Side-chain substitutions in an antibody against a Bacteroidota S23 ribosomal protein

The surface this antibody Fv covers on the S23 ribosomal protein from Bacteroidota is mostly helical, with short loops between the helices. It presents exposed leucines, lysines and glutamates, along with backbone groups available for hydrogen bonding.

Target sequence: MRDFKKYDIWQLRHSFTLEIYKITSLFPKEELYGLTSQIRRACSSIPTNISEGCGRNSDKEFNQFLNIALGSANETEYLLILAKDLQYLNNEIAEKQIEKINSIKSKIYKLKQVLV

Starting antibody: VH: QVQLQQSGPRLVRPSQTLSLTCAISGDSVSSSQVTWSWIRQSPSRGLEWLGRTNYALVWFNDYAVSVKSRITVNPDTSRNQFTLQLNSVTPEDTALYYCARSGEDGGSGSPHAFAYWGQGTLVTVSS VL: QSALTQPASVSGSPGQSITISCTGTSSDIGLNSYVNWYQQHPDKAPKVLLYEVSKRPSGVSSRFSGSKSGNTASLTISGLQAEDQADYHCSSLTDSLLLVFGGGTKLTVL

The predicted pose of the binder on its target:
Amino acid sequence: MRDFKKYDIWQLRHSFTLEIYKITSLFPKEELYGLTSQIRRACSSIPTNISEGCGRNSDKEFNQFLNIALGSANETEYLLILAKDLQYLNNEIAEKQIEKINSIKSKIYKLKQVLV
Amino acid sequence: QVQLQQSGPRLVRPSQTLSLTCAISGDSVSSSQVTWSWIRQSPSRGLEWLGRTNYALVWFNDYAVSVKSRITVNPDTSRNQFTLQLNSVTPEDTALYYCARSGEDGGSGSPHAFAYWGQGTLVTVSS
Amino acid sequence: QSALTQPASVSGSPGQSITISCTGTSSDIGLNSYVNWYQQHPDKAPKVLLYEVSKRPSGVSSRFSGSKSGNTASLTISGLQAEDQADYHCSSLTDSLLLVFGGGTKLTVL
């Protein structure tokens, strides 16, 4: 059984998830059960699926959970773009967060390639 | 009705720590989508935002660059208050200190506008 | 020294219109919509006058209007009245999620 805490992408998830919670804590209250909730859910699903995959016995099962984590990363990226377009974030903050999510996606993809 | 009541000493000696308390009624210091700030005002600098605390899963703090090395803003959920600690004060820290709450439900419509202010505490830093 | 620059004072006669500017860098003001204006009478805490550049809270007169172009936000007071004599402060959320204020403008109604 894999220790999910030792993966670089899991460590990045802690810092990134906290930044998303901080950023969205400053969004309009009307989004609390809308965009704020959606971004937080998508963002936290990345490390959740990596952790779940680490508990699996086969590389094929682990890879399936990494696919789900990648999907959550794509959703997070879209929702950040939407938040930028709605002007809840300025462009510089949004671009920094999008760069971080793209780095996370790249690391997930590299890990998936090792498991084939 | 949200009300903010300040307390703390009005005279502090240079090099000591300035400590102020803001007691909250009509809201919780841990309420979502609101922030709790300290802002000071002096004739030479006008209004100056010092820092804030807010809760979203964990406690976050943000501090103005000018005071970041000396400031701490602490929430206290058991007393429903938040505090300012400003270390190593000089006479240039003499100011009228306000606590303030930002959030849309104060009639401002903006999560970053301060609709609720404490009564103000004039703090003098002098020997 | 304030991150946002306002004129130190402005004056006008009753019935006139006046404009107060608030200028900063693109990172401090130019790239965001979270510019607020506060009115402050002597010995009182500031009161929200405008938020998000141009929006008025309930109870604020339509004589107060706001705009932003590039790195400059503007507060315009039309139909100037004696009770408008006060200090006016702008604030903005920076691209680092910090808040900054202008130096304040003293409005005198002659």

All structures here are modeled, so every effect on binding is a prediction and none is a measurement. Numbering runs sequentially along each chain, without a standard antibody scheme. Antibody residues are labeled heavy or light, and all others belong to the target.

At the start, heavy Q33 hydrogen-bonds to the backbone of target T24 and F27, heavy N54 hydrogen-bonds to target S25, and heavy D62 forms a salt bridge with target K22. Light L97 rests against target L26 and I93. Each design is made from, and compared with, the best so far, called the current lead. Initially, that is the starting antibody.

The first design combines heavy Q33→R in CDR-H1 with heavy A56→S in CDR-H2, and predicted binding is much weaker. Besides its backbone bonds, the glutamine touches target S25, K29 and L32, while the alanine lies against S25. The variant cannot be placed with confidence. Arginine may be too long for the glutamine's site, but the two effects cannot be separated.

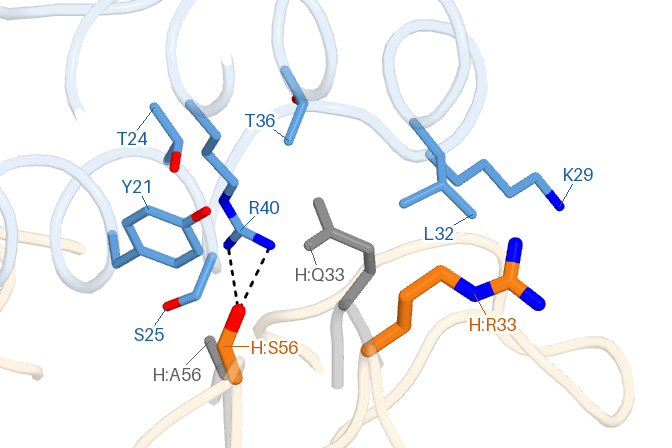
Heavy Q33→R and A56→S near target T24, S25, K29 and L32, with old side chains in gray, new ones in orange and target residues in blue. The close-ups each come from a single predicted structure, whose polar contacts are dashed; some don't hold up in repeat predictions, and the text doesn't count them.

Heavy V58→N with heavy F60→L, both in CDR-H2, is strongly disfavored by the calculation. The valine has no consistent target contact, whereas the phenylalanine lies against target Y21 and K22. Losing that ring plausibly costs nonpolar contact, although no reliable structure of the variant is available to show it.

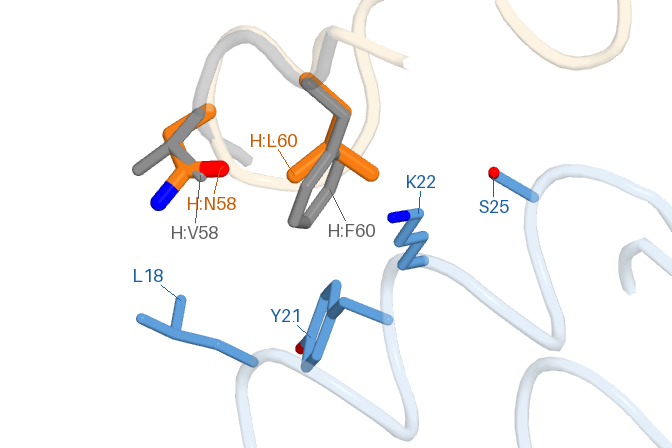
Heavy V58→N and F60→L, superimposed on the earlier design's pose, beside target L18, Y21, K22 and S25.

With heavy H112→D alone, in CDR-H3, the antibody is predicted to bind far worse. The histidine sits against target L26, and a carboxylate would probably be costly to bury beside that leucine. This remains an inference, since the variant's position is uncertain. The starting antibody is still the current lead.

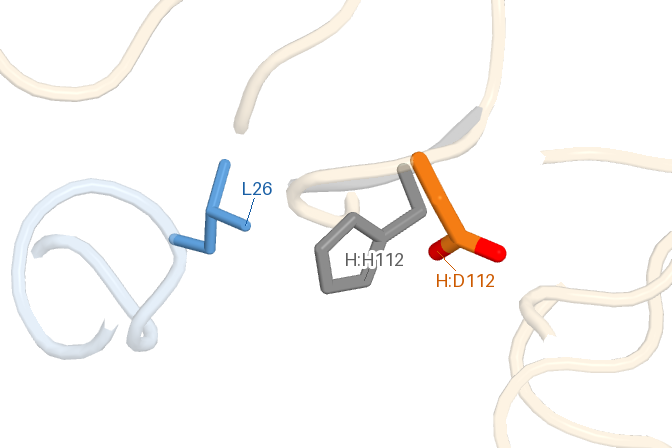
Heavy H112→D beside target L26, superimposed on the earlier design's pose.

The next design pairs heavy D105→G in CDR-H3 with light D95→S in CDR-L3, and predicted binding is stronger. The glycine gives up a salt bridge to target K29, and neighboring heavy E104 loses contact with target P28. On the light chain, however, the aspartate places a negative charge beside target E92, whereas serine keeps the contact without the charge. Relief of that repulsion may outweigh the losses, though neither substitution is tested alone. Both pass into the current lead.

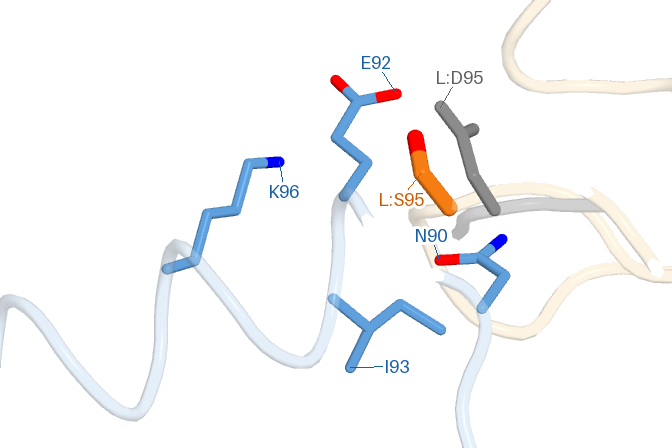
Light D95→S among target N90, E92, I93 and K96.

Heavy A56→D together with heavy H112→S is much less likely to bind, by the model. In the current lead, the alanine only grazes target Y21, S25 and R40, while the histidine touches target L26 and hydrogen-bonds to its backbone. No dependable complex emerges. Removing the histidine may again be harmful, but the added charge could also contribute.

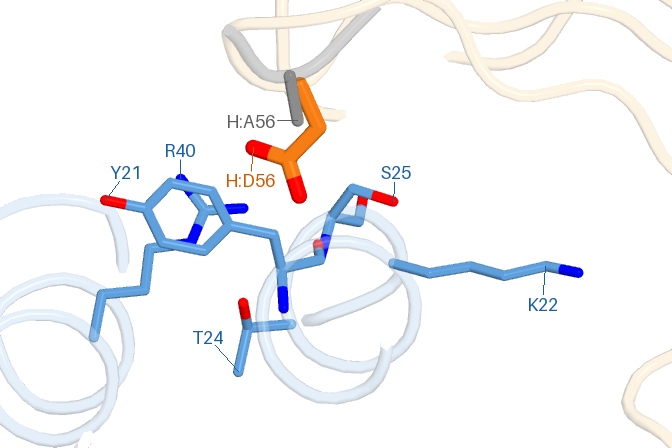
Heavy A56→D, overlaid on the earlier design's pose, near target Y21, S25 and R40.

Light N32→Y, in CDR-L1, is favored by the calculation and joins the current lead. Where asparagine scarcely reaches target N90, tyrosine lies against the loop residues L89 and N90 and hydrogen-bonds to N90. Its larger, partly polar side chain seems well suited to spanning this gap. Other contacts shift too: light L31 now meets target N90, light S33 trades a bond to the backbone of target Q87 for one to its side chain, and heavy P111 leaves target L26.

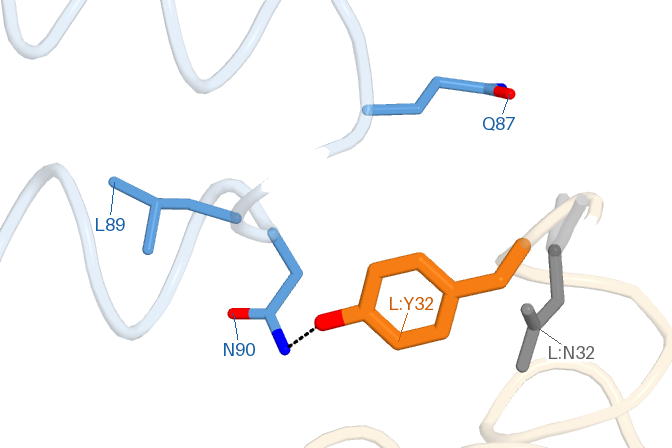
Light N32→Y with target Q87, L89 and N90, the old antibody overlaid on the new pose.

When heavy Q33→Y is combined with heavy E104→S in CDR-H3, predicted binding is much weaker. The tyrosine still touches target K29 and L32 but lacks the glutamine's bonds to the backbone of T24 and F27. The serine settles against target K29, which the glutamate only brushes, and light Y32 loses its hydrogen bond to target N90. The missing hydrogen bonds are a plausible cause.

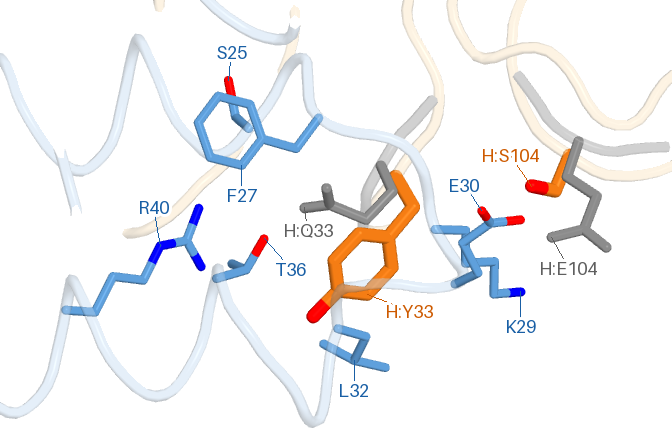
Heavy Q33→Y and E104→S near target F27, K29, E30 and L32.

A design carrying heavy E104→I and light L31→R is predicted to bind far worse. The glutamate makes only glancing contact with target K29 and E30, while the leucine, in CDR-L1, rests on target N90. The model finds no trustworthy arrangement for the variant, so the contacts do not reveal which substitution is responsible.

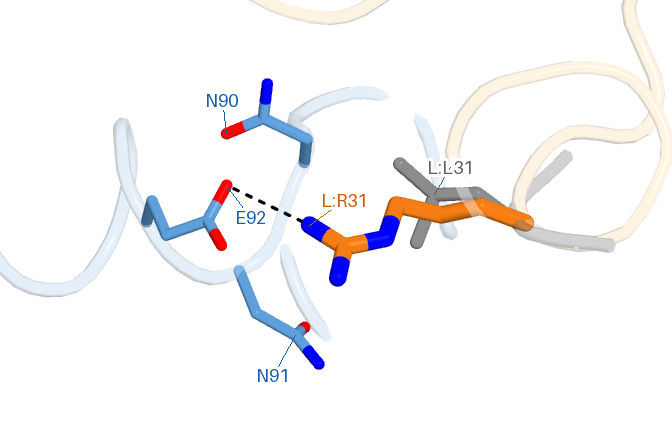
Light L31→R beside target N90, N91 and E92.

A design carrying heavy F60→W and heavy E104→G is predicted to bind better and becomes the current lead. Tryptophan keeps the phenylalanine's contact with target K22 and exchanges Y21 for L18, so its broad ring may cover this helix more effectively. Glycine, like the glutamate, hardly touches target K29, but the backbone of nearby heavy G106 now hydrogen-bonds to target E30, perhaps because the loop bends more freely. Heavy S32 also gains contact with target L32. The credit belongs to the pair.

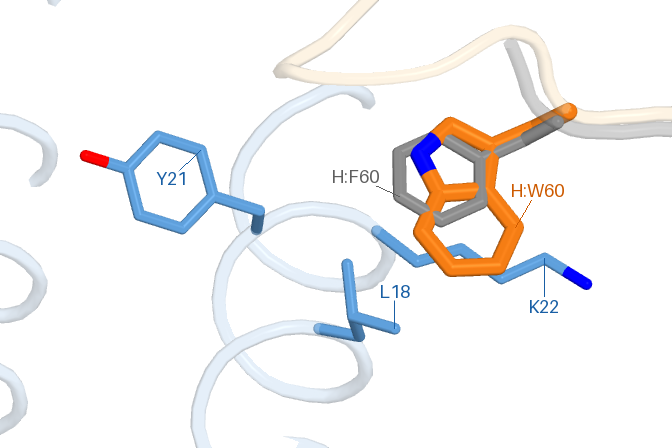
Heavy F60→W with target L18, Y21 and K22.

Heavy S32→I in CDR-H1 plus heavy R52→N in CDR-H2 is strongly disfavored by the calculation. Isoleucine touches target L32 just as serine does, but the short asparagine loses the arginine's contact with target L26. Hydrogen bonds from the antibody backbone to target E30 and Q87 also disappear. Uncovering L26 may explain part of the decline.

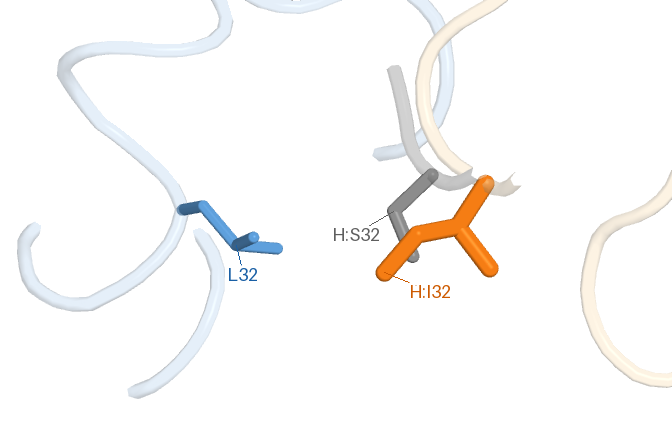
Heavy S32→I beside target L32.

For light Y32→G, predicted binding is weaker. The tyrosine covers target L89 and N90 and bonds to both the backbone and side chain of N90, whereas glycine makes no lasting contact. Heavy P111 and H112 gain contact with target L26, apparently without making up the loss. This single substitution supports a direct role for the tyrosine.

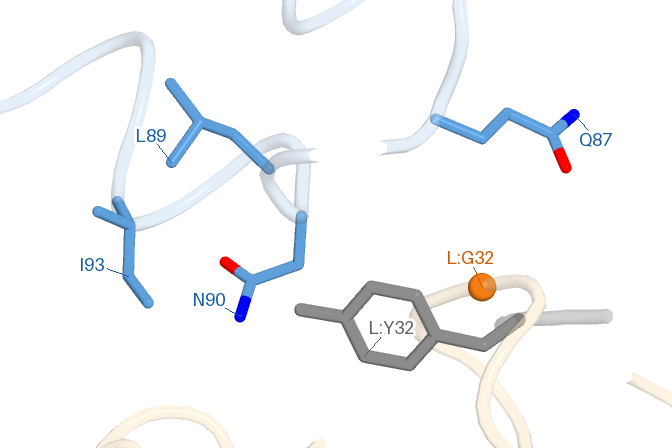
Light Y32→G near target Q87, L89, N90 and I93.

Combining heavy R52→A with heavy P111→Y in CDR-H3 gives an antibody far less likely to bind, by the model. In the current lead, the arginine rests on target L26 and the proline on target P28. The variant's placement is unresolved. Alanine may leave a gap, and exchanging rigid proline for bulky tyrosine may reshape the loop.

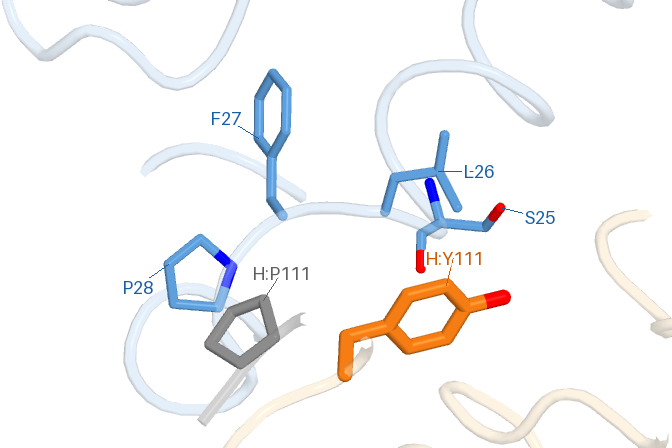
Heavy P111→Y near target S25, L26, F27 and P28.

Heavy Q33→Y, this time alone, makes predicted binding much weaker. Tyrosine touches target F27, P28, K29, L32 and T36 and even hydrogen-bonds to T36. Yet the glutamine's bonds to the backbone of target T24 and F27 are gone, and heavy S32 loses target L32. Broader contact evidently need not mean a better fit: an amide matched to the backbone where a helix ends appears to be worth more.

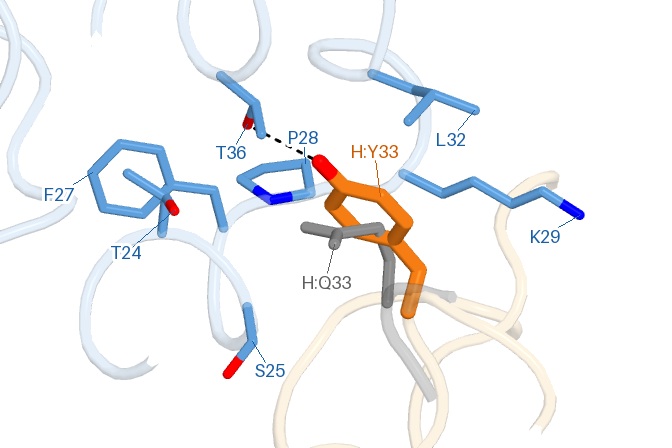
Heavy Q33→Y among target T24, F27, P28, K29, L32 and T36.

With heavy W60→G and light S33→L, the antibody is predicted to bind much worse. The first substitution removes the ring lying on target L18 and K22. The second, in CDR-L1, removes a hydroxyl that bonds to target Q87. Either loss could matter, and the modeled complex is too uncertain to distinguish them.

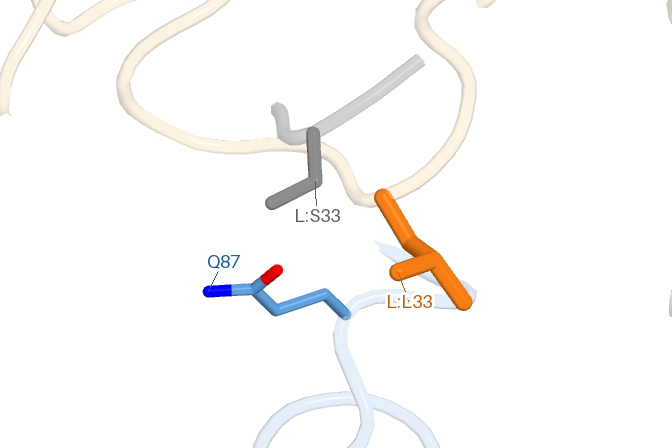
Light S33→L beside target Q87.

Heavy V58→T leaves predicted binding about the same, and the current lead keeps valine. By now the valine touches target L18, while the similarly shaped but more polar threonine has no regular partner. That contact seems dispensable, perhaps because heavy L57 and W60 also cover L18.

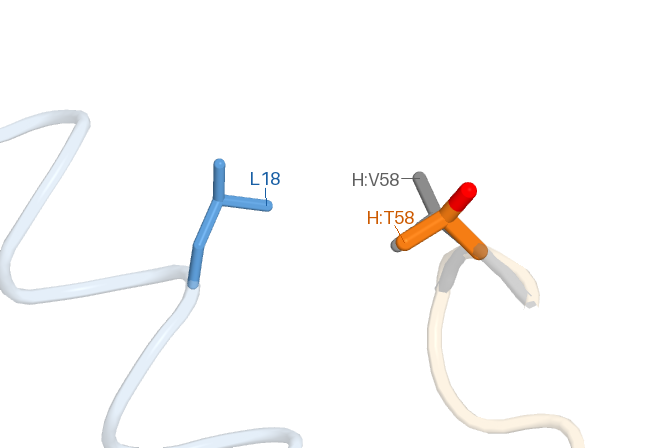
Heavy V58→T beside target L18.

Heavy W60→L with light L31→G is disfavored by the calculation. The new leucine retains target K22 but loses L18, as does heavy V58, and the glycine keeps only a faint contact with target N90. Light Y34 gains contact with target Y88 and light S95 bonds to target E92, but these gains seem insufficient to offset the smaller side chains.

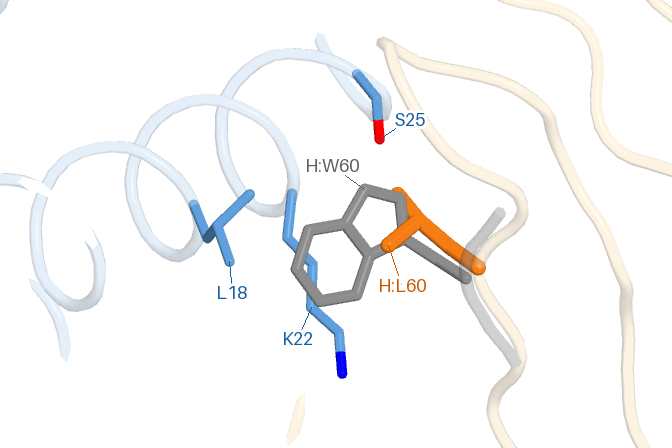
Heavy W60→L with target L18, K22 and S25.

The best design overall carries heavy F60→W, E104→G and D105→G with light N32→Y and D95→S, and it is predicted to bind far better than the starting antibody.

Final antibody: VH: QVQLQQSGPRLVRPSQTLSLTCAISGDSVSSSQVTWSWIRQSPSRGLEWLGRTNYALVWWNDYAVSVKSRITVNPDTSRNQFTLQLNSVTPEDTALYYCARSGGGGGSGSPHAFAYWGQGTLVTVSS VL: QSALTQPASVSGSPGQSITISCTGTSSDIGLYSYVNWYQQHPDKAPKVLLYEVSKRPSGVSSRFSGSKSGNTASLTISGLQAEDQADYHCSSLTSSLLLVFGGGTKLTVL

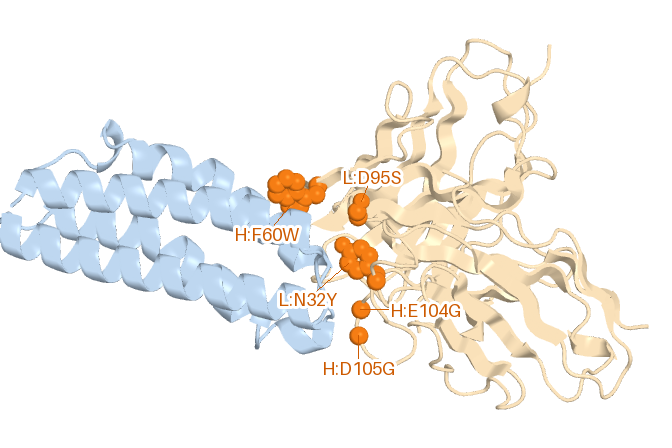
The whole final complex, with the target in pale blue, the antibody in pale orange and side chains that differ from the start as orange spheres.

Against this target, the predictions most clearly favor glutamine at heavy 33, bonding to the backbone of target T24 and F27, and tyrosine at light 32, covering target L89 and N90. They also prefer histidine to aspartate at heavy 112, near target L26. Paired substitutions suggest, less firmly, a large aromatic at heavy 60 over target L18 and K22, glycines at heavy 104 and 105, and a small neutral residue at light 95. On similar evidence, they favor keeping heavy R52 and P111 against target L26 and P28, and light L31 and S33 against target N90 and Q87. Heavy N54, L57 and D62 and light L97 also form part of the interface but are never varied.

The predictions argue against placing negative charge beside target L26 or, more tentatively, E92, against shrinking the aromatic side chains at heavy 60 and light 32, and against trading the backbone hydrogen bonds of heavy Q33 for bulk.